Biochemist: The target is a response regulator receiver protein from Desulfuromonadia, possibly just one domain of it: MMEMSISTPRSEGTTFAIYLPSVGEKSIAQSTYKETMVTGKQKNGYILVMDDEAFIRDLSIEMLGFLGYRVKTCIDGKEAVDLYKAAKVEGNPFSSVIMDLTIPGGMGGKEAAQLILAFDPAARLIVSSGYSADPAMDDYESHGFCAAVVKPYKVEELAKVL

The starting nanobody, numbered sequentially like the target, is: QVQLVESGGGSVQAGGSLRLSCVASGDTDSIDYMGWFRQAPGKEREGVAALMTDSDFTYYADSVKGRFTVSLDNAKNTVYLQMNSLKPEDTALYYCAAIRTRGSGGGGRKMKYYWGQGTQVTVSA

The predicted pose of the binder on its target:
């Protein structure tokens, strides 16, 4: 697993370093930012992210890790369903799942959501898309999602839905 | 259309530094992320560093964290990669990338990548 972290650069004054607000505390973005994820310890829960784009998965690990979450990623809906079920059975359930709406050549977020909810009606499922005008993003509840987020992700928007 | 032109590659001994530049032109207002990817001989292309164009959020691969810095000059539509403490394993063809996620439209496409032609970085032991 590639471990990605905003915690770096430790080079002082290098300095086009991130100025991203954390949830509710803009002033601590990059001037005071520190890694909150070192060895997989998490304060806020365990998130599954399904997206077929490697860059988006890597970015999600970084942003959610900054927010204090442990993150697992996968590439399509079939893998998401399998991982969700396994984690639940093993006693280490995901607190939320972020699922890309469309996966070319594979199971997308709508079908995956139905399968997860059939297994666990209490699952918290969040739909993601780069297309804000997609009807499923406006009517996400009819597909079993409890929230929606539009790419490109921003740390504060992810925090609001989690 | 977005066009990307990289510069700043070259040869350097281990421990040295290089600064890559990438000038973006064309329809740049629609770009959500810019960054750097690299491909070493016999390996798949991998992400190195990236940033969001409308915020200060940046991403770094673990292998370059603490040594490389990505930055953006919006006035010049130019993204930079400052590479310090270079190692032989950093040897690769470095590509600038611009990524649009918004307005990707129907037909199943979610993201559009624009790539430069690449600039070679060679780090000798």
């Amino acid at each position: 697993m590639m471990e990605m972290s905003i915690s770096t650069p430790r080079s002082e004054g290098t300095t086009f370093a991130i100025y991203l607000p954390s949830v509710g505390e803009k002033s601590i973005a990059q001037s005071t930012y520190k890694e909150t994820m070192v060895t997989g310890k998490q304060k806020n829960g365990y998130i599954l992210v399904m997206d077929d784009e490697a860059f988006i998965r890597d970015l999600s690990i970084e942003m959610l890790g900054f927010l204090g979450y442990r993150v697992k990623t996968c590439i399509d809906g079939k893998e998401a369903v399998d991982l969700y079920k396994a984690a639940k059975v093993e006693g280490n359930p995901f607190s939320s799942v972020i699922m890309d709406l469309t996966i070319p050549g594979g199971m997308g977020g709508k079908e995956a959501a139905q399968l997860i909810l059939a297994f666990d009606p209490a699952a918290r499922l969040i739909v993601s898309s780069g297309y804000s005008a997609d009807p499923a993003m406006d009517d996400y509840e009819s597909h079993g999602f409890c929230a929606a987020v539009v790419k490109p992700y921003k740390v504060e928007e992810l925090a609001k839905v989690l | 259309q977005v066009q990307l032109v990289e510069s700043g590659g070259g040869s350097v001994q281990a421990g040295g530094s290089l600064r890559l530049s990438c000038v973006a032109s064309g329809d740049t207002d629609s770009i959500d992320y810019m960054g750097w990817f690299r491909q070493a001989p016999g390996k798949e292309r991998e992400g190195v560093a990236a940033l969001m164009t409308d915020s200060d959020f940046t991403y770094y691969a673990d292998s370059v964290k603490g040594r490389f810095t990505v930055s953006l000059d919006n006035a010049k539509n130019t993204v930079y990669l400052q590479m310090n403490s270079l190692k032989p394993e950093d040897t690769a063809l470095y590509y600038c990338a611009a990524i649009r996620t918004r307005g990707s439209g129907g037909g199943g496409r979610k993201m559009k990548y624009y790539w430069g032609q690449g600039t070679q970085v060679t780090v000798s032991a």

Structural biologist: Every structure and binding effect here is inferred by computation rather than observed.

Biochemist: Is R102→G in the nanobody bad news for binding?

Structural biologist: Yes, predicted binding suffers. R102, in CDR3, only grazes the target's G130, yet with glycine the complex cannot be placed reliably. Glycine may make the loop too flexible. The starting design remains the parent.

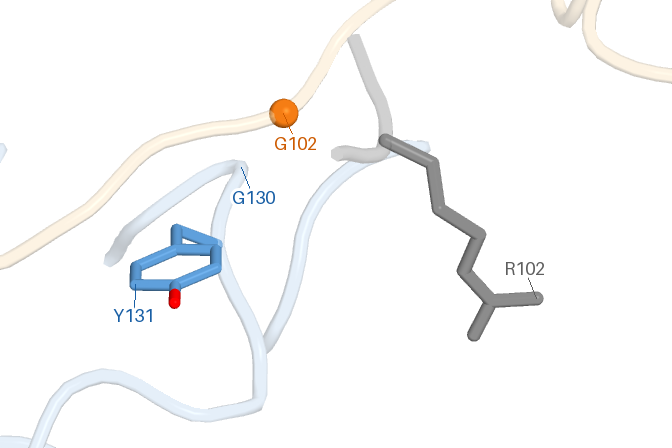
R102→G overlaid on the parent's pose near target G130 and Y131, with the old side chain gray, the new one orange and target residues blue. The close-ups each come from a single predicted structure, whose polar contacts are dashed; only those that persist from model to model count as bonds in the text.

Biochemist: Is A50→L worth synthesizing, going by predicted affinity?

Structural biologist: No, it is predicted to bind worse. A50, in CDR2, rests against the target's F55, and leucine leaves the binding mode uncertain. Both side chains are hydrophobic, so I suspect there is too little room for the larger one.

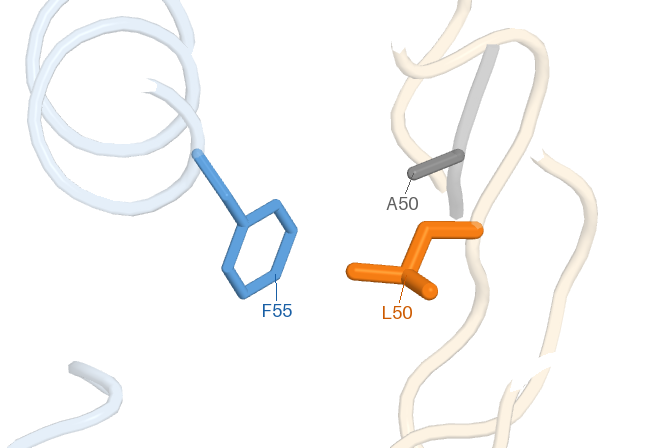
A50→L beside target F55.

Biochemist: Tell me if G103→N compromises binding.

Structural biologist: No, predicted binding is intact. G103 in CDR3 brushes the target's G130, while asparagine finds no lasting partner and the nanobody sits differently. With no gain, we keep the parent.

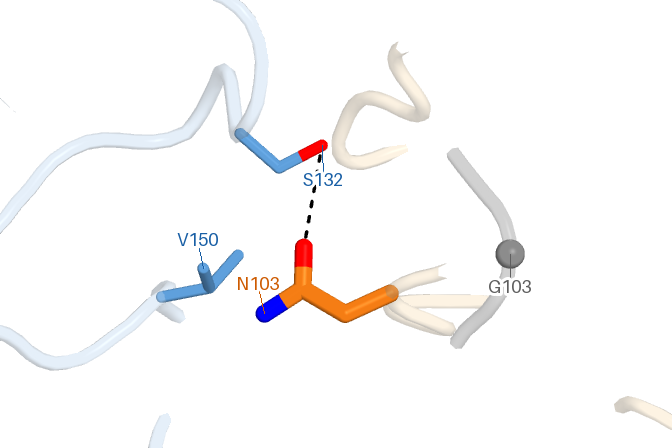
G103→N near target S132 and V150, with the parent overlaid on the new pose.

Biochemist: In which direction does R102→N push binding?

Structural biologist: Downward, in the prediction. As with glycine, the light touch on the target's G130 gives way to an unresolved placement. Such a marginal contact doesn't explain either loss.

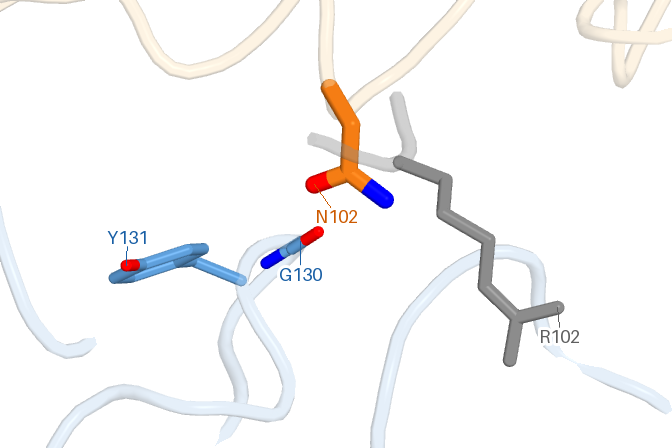
R102→N overlaid on the parent's pose near target G130 and Y131.

Biochemist: Does Y59→H spell trouble?

Structural biologist: Yes, binding is expected to weaken. The nanobody's Y59, in CDR2, lies against D58 on a target helix, and the histidine variant has no dependable docking position. Its smaller, more polar ring may cover that surface less well.

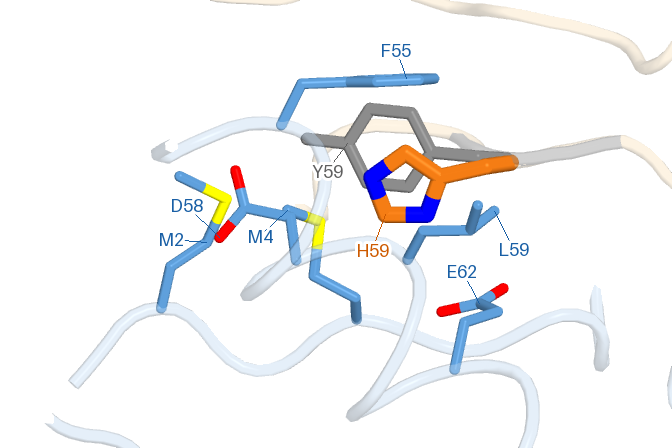
Y59→H overlaid on the parent's pose near target F55, D58, L59 and E62.

Biochemist: Would Y59→S be worth making?

Structural biologist: No, it is predicted to bind less well, and again no clear arrangement emerges. Serine keeps a hydroxyl but cannot reach as far toward the target's D58. Both substitutions suggest that tyrosine's broad ring matters.

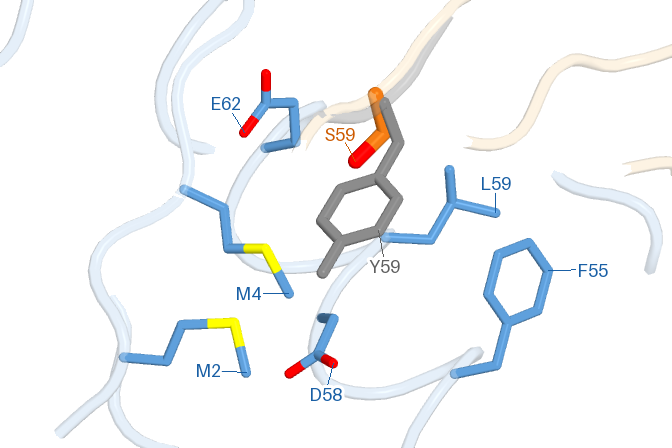
Y59→S overlaid on the parent's pose near target F55, D58, L59 and E62.

Biochemist: Does R109→H compromise binding?

Structural biologist: It doesn't; it strengthens predicted binding. Neither residue holds a consistent target contact at this CDR3 position, so direct contacts don't explain the gain. The nanobody does shift, perhaps because the loop settles differently. This variant becomes the parent.

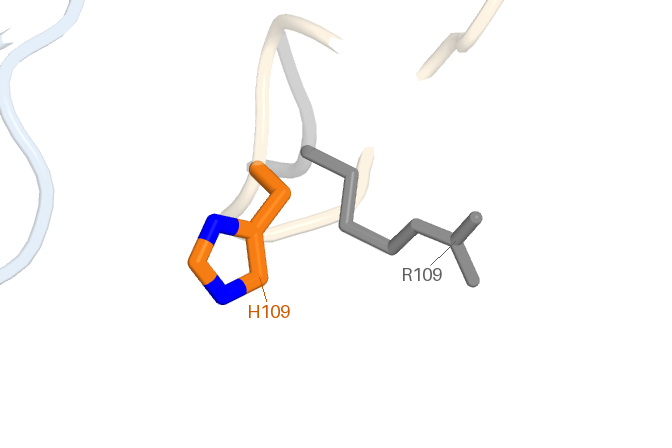
R109→H, with no target residue close enough to draw.

Biochemist: Which way does D56→P move binding?

Structural biologist: Sharply downward, as modelled. The nanobody's D56 has no persistent target partner, yet proline leaves the complex poorly defined. Proline restricts the backbone and removes its amide hydrogen, which could distort CDR2 between D54 and F57, both of which contact the target.

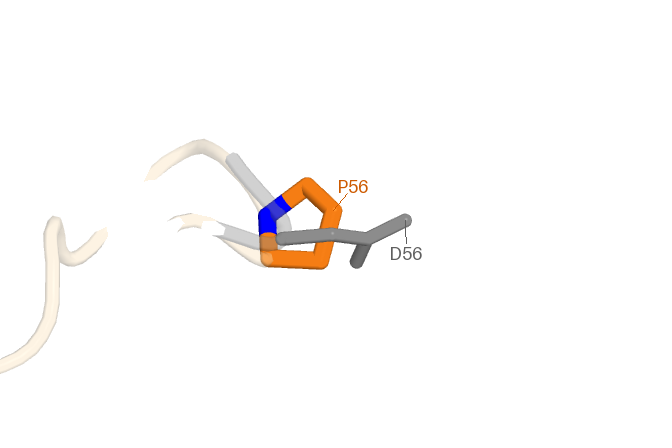
D56→P overlaid on the parent's pose, with no target residue close enough to draw.

Biochemist: Is G105→L bad news?

Structural biologist: No, the prediction is neutral. G105 in CDR3 skims the target's Y131, and leucine makes fuller contact with it as the pose shifts. That added contact brings no evident benefit, so the parent stays.

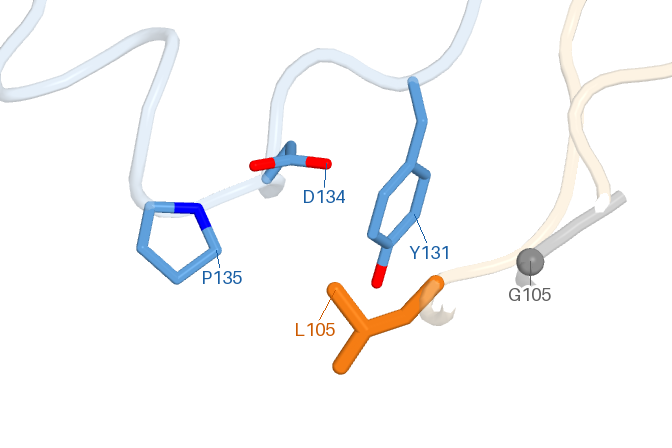
G105→L near target Y131, D134 and P135.

Biochemist: Should I synthesize T101→F if my goal is higher predicted affinity?

Structural biologist: No, it is expected to bind far worse. T101 in CDR3 sits against the target's K151, and with phenylalanine no trustworthy fit is found. The ring is likely too bulky for this spot.

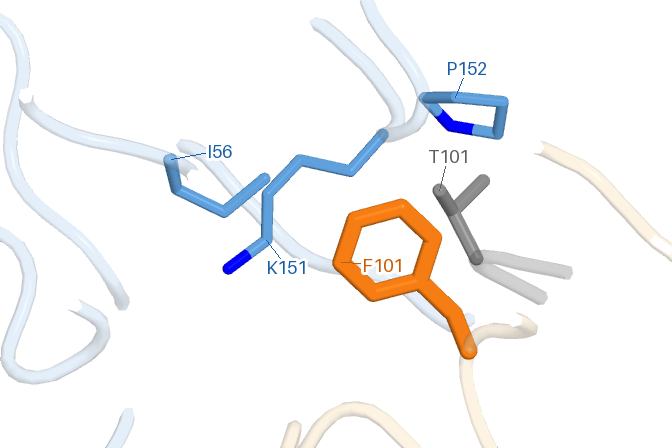
T101→F near target I56, K151 and P152.

Biochemist: Tell me whether T101→S compromises binding.

Structural biologist: It doesn't; predicted binding strengthens greatly. Where threonine pressed on the target's K151, serine lightly touches G130, V150, K151 and P152. The nanobody shifts, its D32 gaining contact and a salt bridge with target K154, and its Y59 reaching target F55. In exchange, its Y33 leaves F55, its M52 leaves P152, and its G103 loses a backbone hydrogen bond to G130.

Given the phenylalanine result, I infer that space is tight and dropping a methyl group allows better seating. The new parent carries H109 and S101.

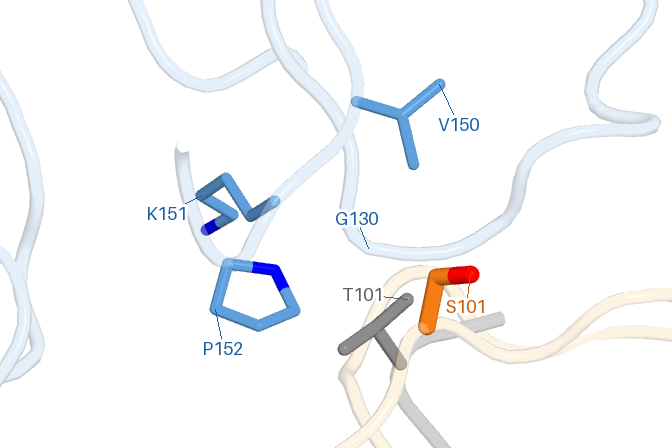
T101→S near target G130, V150, K151 and P152.

Biochemist: Where does Y113→E send binding?

Structural biologist: Steeply down, by prediction. Y113 in CDR3 lies against the target's E53 and hydrogen-bonds to it, whereas the glutamate variant has no convincing bound position. It removes the ring and would put a negative charge beside another, a plausible source of repulsion.

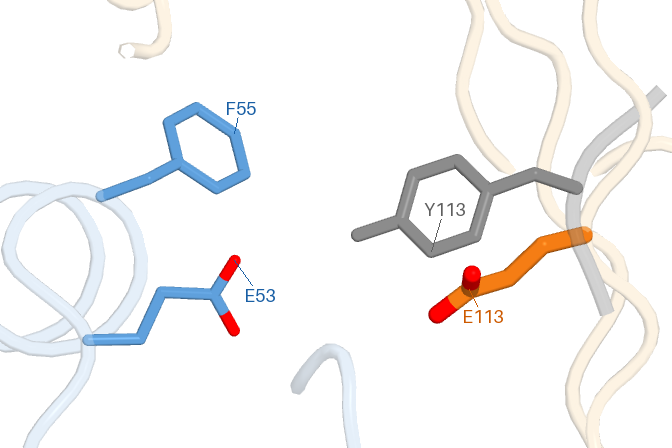
Y113→E near target E53 and F55.

Biochemist: Is R102→S bad for binding?

Structural biologist: No, computed binding is about the same. In this parent, R102 hydrogen-bonds through its backbone to the target's G130 and S132 and leans on Y131. Serine preserves all of that, suggesting the backbone does the work here. Glycine and asparagine were tried in a different parent, so the comparison is imperfect. We keep arginine.

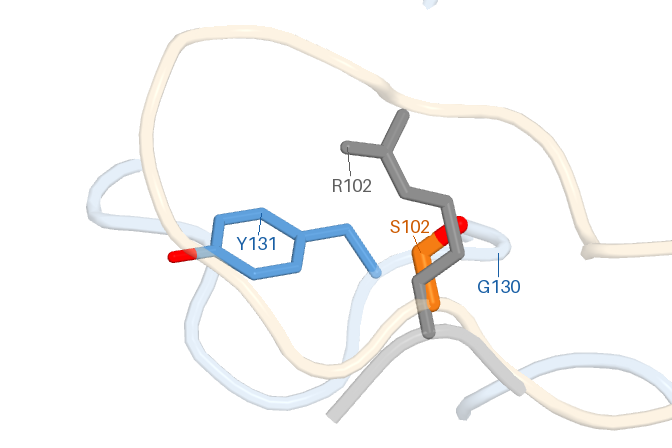
R102→S near target G130 and Y131.

Biochemist: Is M52→E worth making?

Structural biologist: Yes, likely worth it, since predicted binding improves. M52 in CDR2 rests on the target's K154. Glutamate keeps that contact and adds a hydrogen bond to the backbone of target V155, probably by offering an oxygen to its amide. E52 joins S101 and H109 in the parent.

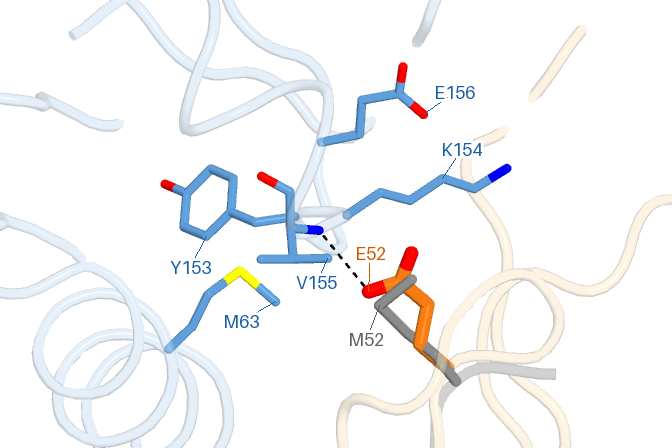
M52→E near target Y153, K154, V155 and E156.

Biochemist: Does E52→Q then compromise binding?

Structural biologist: No, modelled binding holds. Glutamine retains the contact with target K154 and the bond to V155's backbone, which suggests hydrogen bonding matters more than charge. It also bonds to target E156, but the nanobody's D54 now lies near that same acid, possibly offsetting the gain. E52 stays.

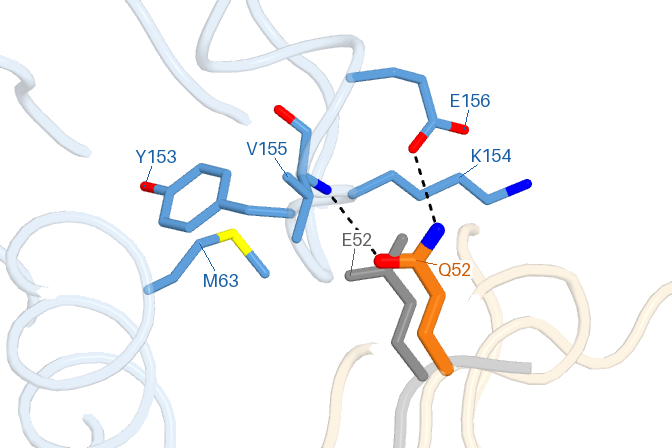
E52→Q near target Y153, K154, V155 and E156.

Biochemist: In which direction does Y113→W push binding?

Structural biologist: Far downward, in the prediction. Tryptophan gives up tyrosine's contact and hydrogen bond with the target's E53 and lies against F55 instead. As the nanobody shifts, its H109 gains hydrogen bonds to target S132 and its K110 meets Y131. However, its D32 leaves P152, its I99 leaves F55, and its R102 loses the backbone bond to G130. Together with the glutamate result, this suggests that tyrosine's ring and hydroxyl suit E53 particularly well.

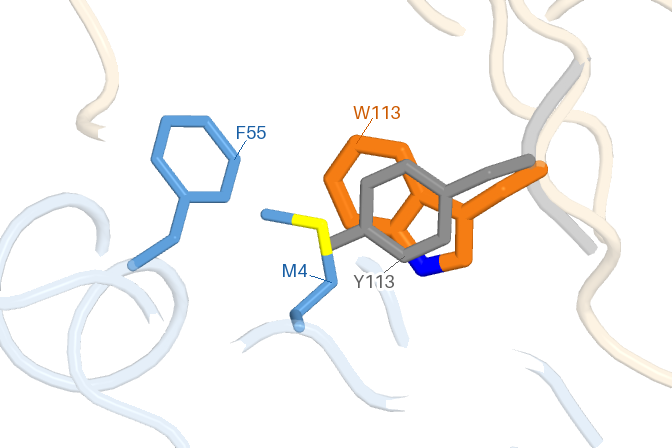
Y113→W near target M4 and F55, with the parent overlaid on the new pose.

Biochemist: Is G106→S bad news for binding?

Structural biologist: No, predicted binding hardly changes. Neither glycine nor serine engages the target consistently from this part of CDR3, so the parent stands.

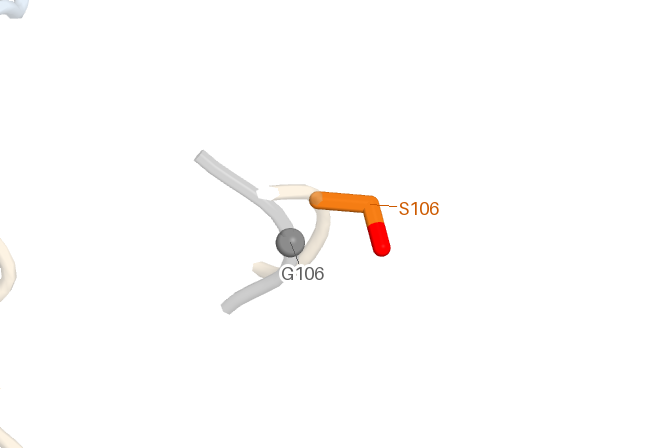
G106→S, with no target residue close enough to draw.

Biochemist: Is M111→P worth synthesizing?

Structural biologist: Probably not; predicted binding looks unchanged. M111 in CDR3 contacts the target's I56, K151 and P152. Proline keeps K151 and P152 but loses I56, and as the pose shifts the nanobody's D32 leaves P152. A stiffer loop might compensate, though that is conjecture. Methionine stays.

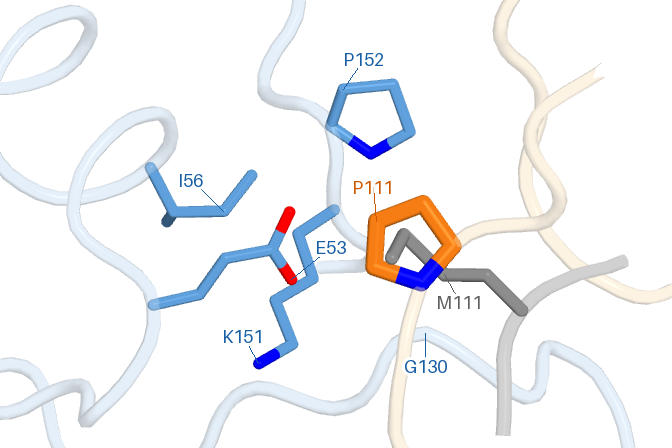
M111→P near target E53, I56, G130, K151 and P152.

Biochemist: Which design comes out best overall?

Structural biologist: The one carrying R109→H, T101→S and M52→E. It has a confidently modelled interface and is predicted to bind far better than the start: QVQLVESGGGSVQAGGSLRLSCVASGDTDSIDYMGWFRQAPGKEREGVAALETDSDFTYYADSVKGRFTVSLDNAKNTVYLQMNSLKPEDTALYYCAAIRSRGSGGGGHKMKYYWGQGTQVTVSA

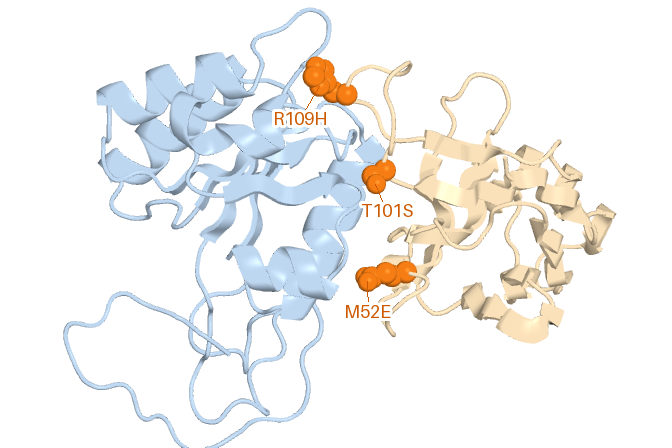
The final complex, with the target pale blue, the nanobody pale orange and side chains that differ from the start as orange spheres.

Biochemist: So what does this target want from a binder?

Structural biologist: The predictions favor hydrophobic and aromatic cover for its helical face. The nanobody's F37, A50, Y59 and I99 surround target F55, while its Y33, F57 and Y59 cover target L59, with F57 extending to M63 and F66.

Around that patch, they favor polar partners. The nanobody's D32 and D54 form salt bridges with target K154, its K110 with target D52, and its K65 with target E62. Glutamate or glutamine at nanobody position 52 bonds to the backbone of target V155, and tyrosine at 113 pairs with target E53.

In CDR3, they favor a small serine at 101 and a backbone at 102 that can bond to target G130 and S132. Histidine is preferred at 109, and in the final model it touches target T102 and hydrogen-bonds to G130 and D134. Nanobody positions 103, 105, 106 and 111 accept the substitutions tried, without benefit.

The predictions argue against extra bulk at nanobody positions 50 and 101, proline at 56, histidine or serine at 59, and glutamate or tryptophan at 113. They also disfavor glycine or asparagine at 102, at least in the starting design.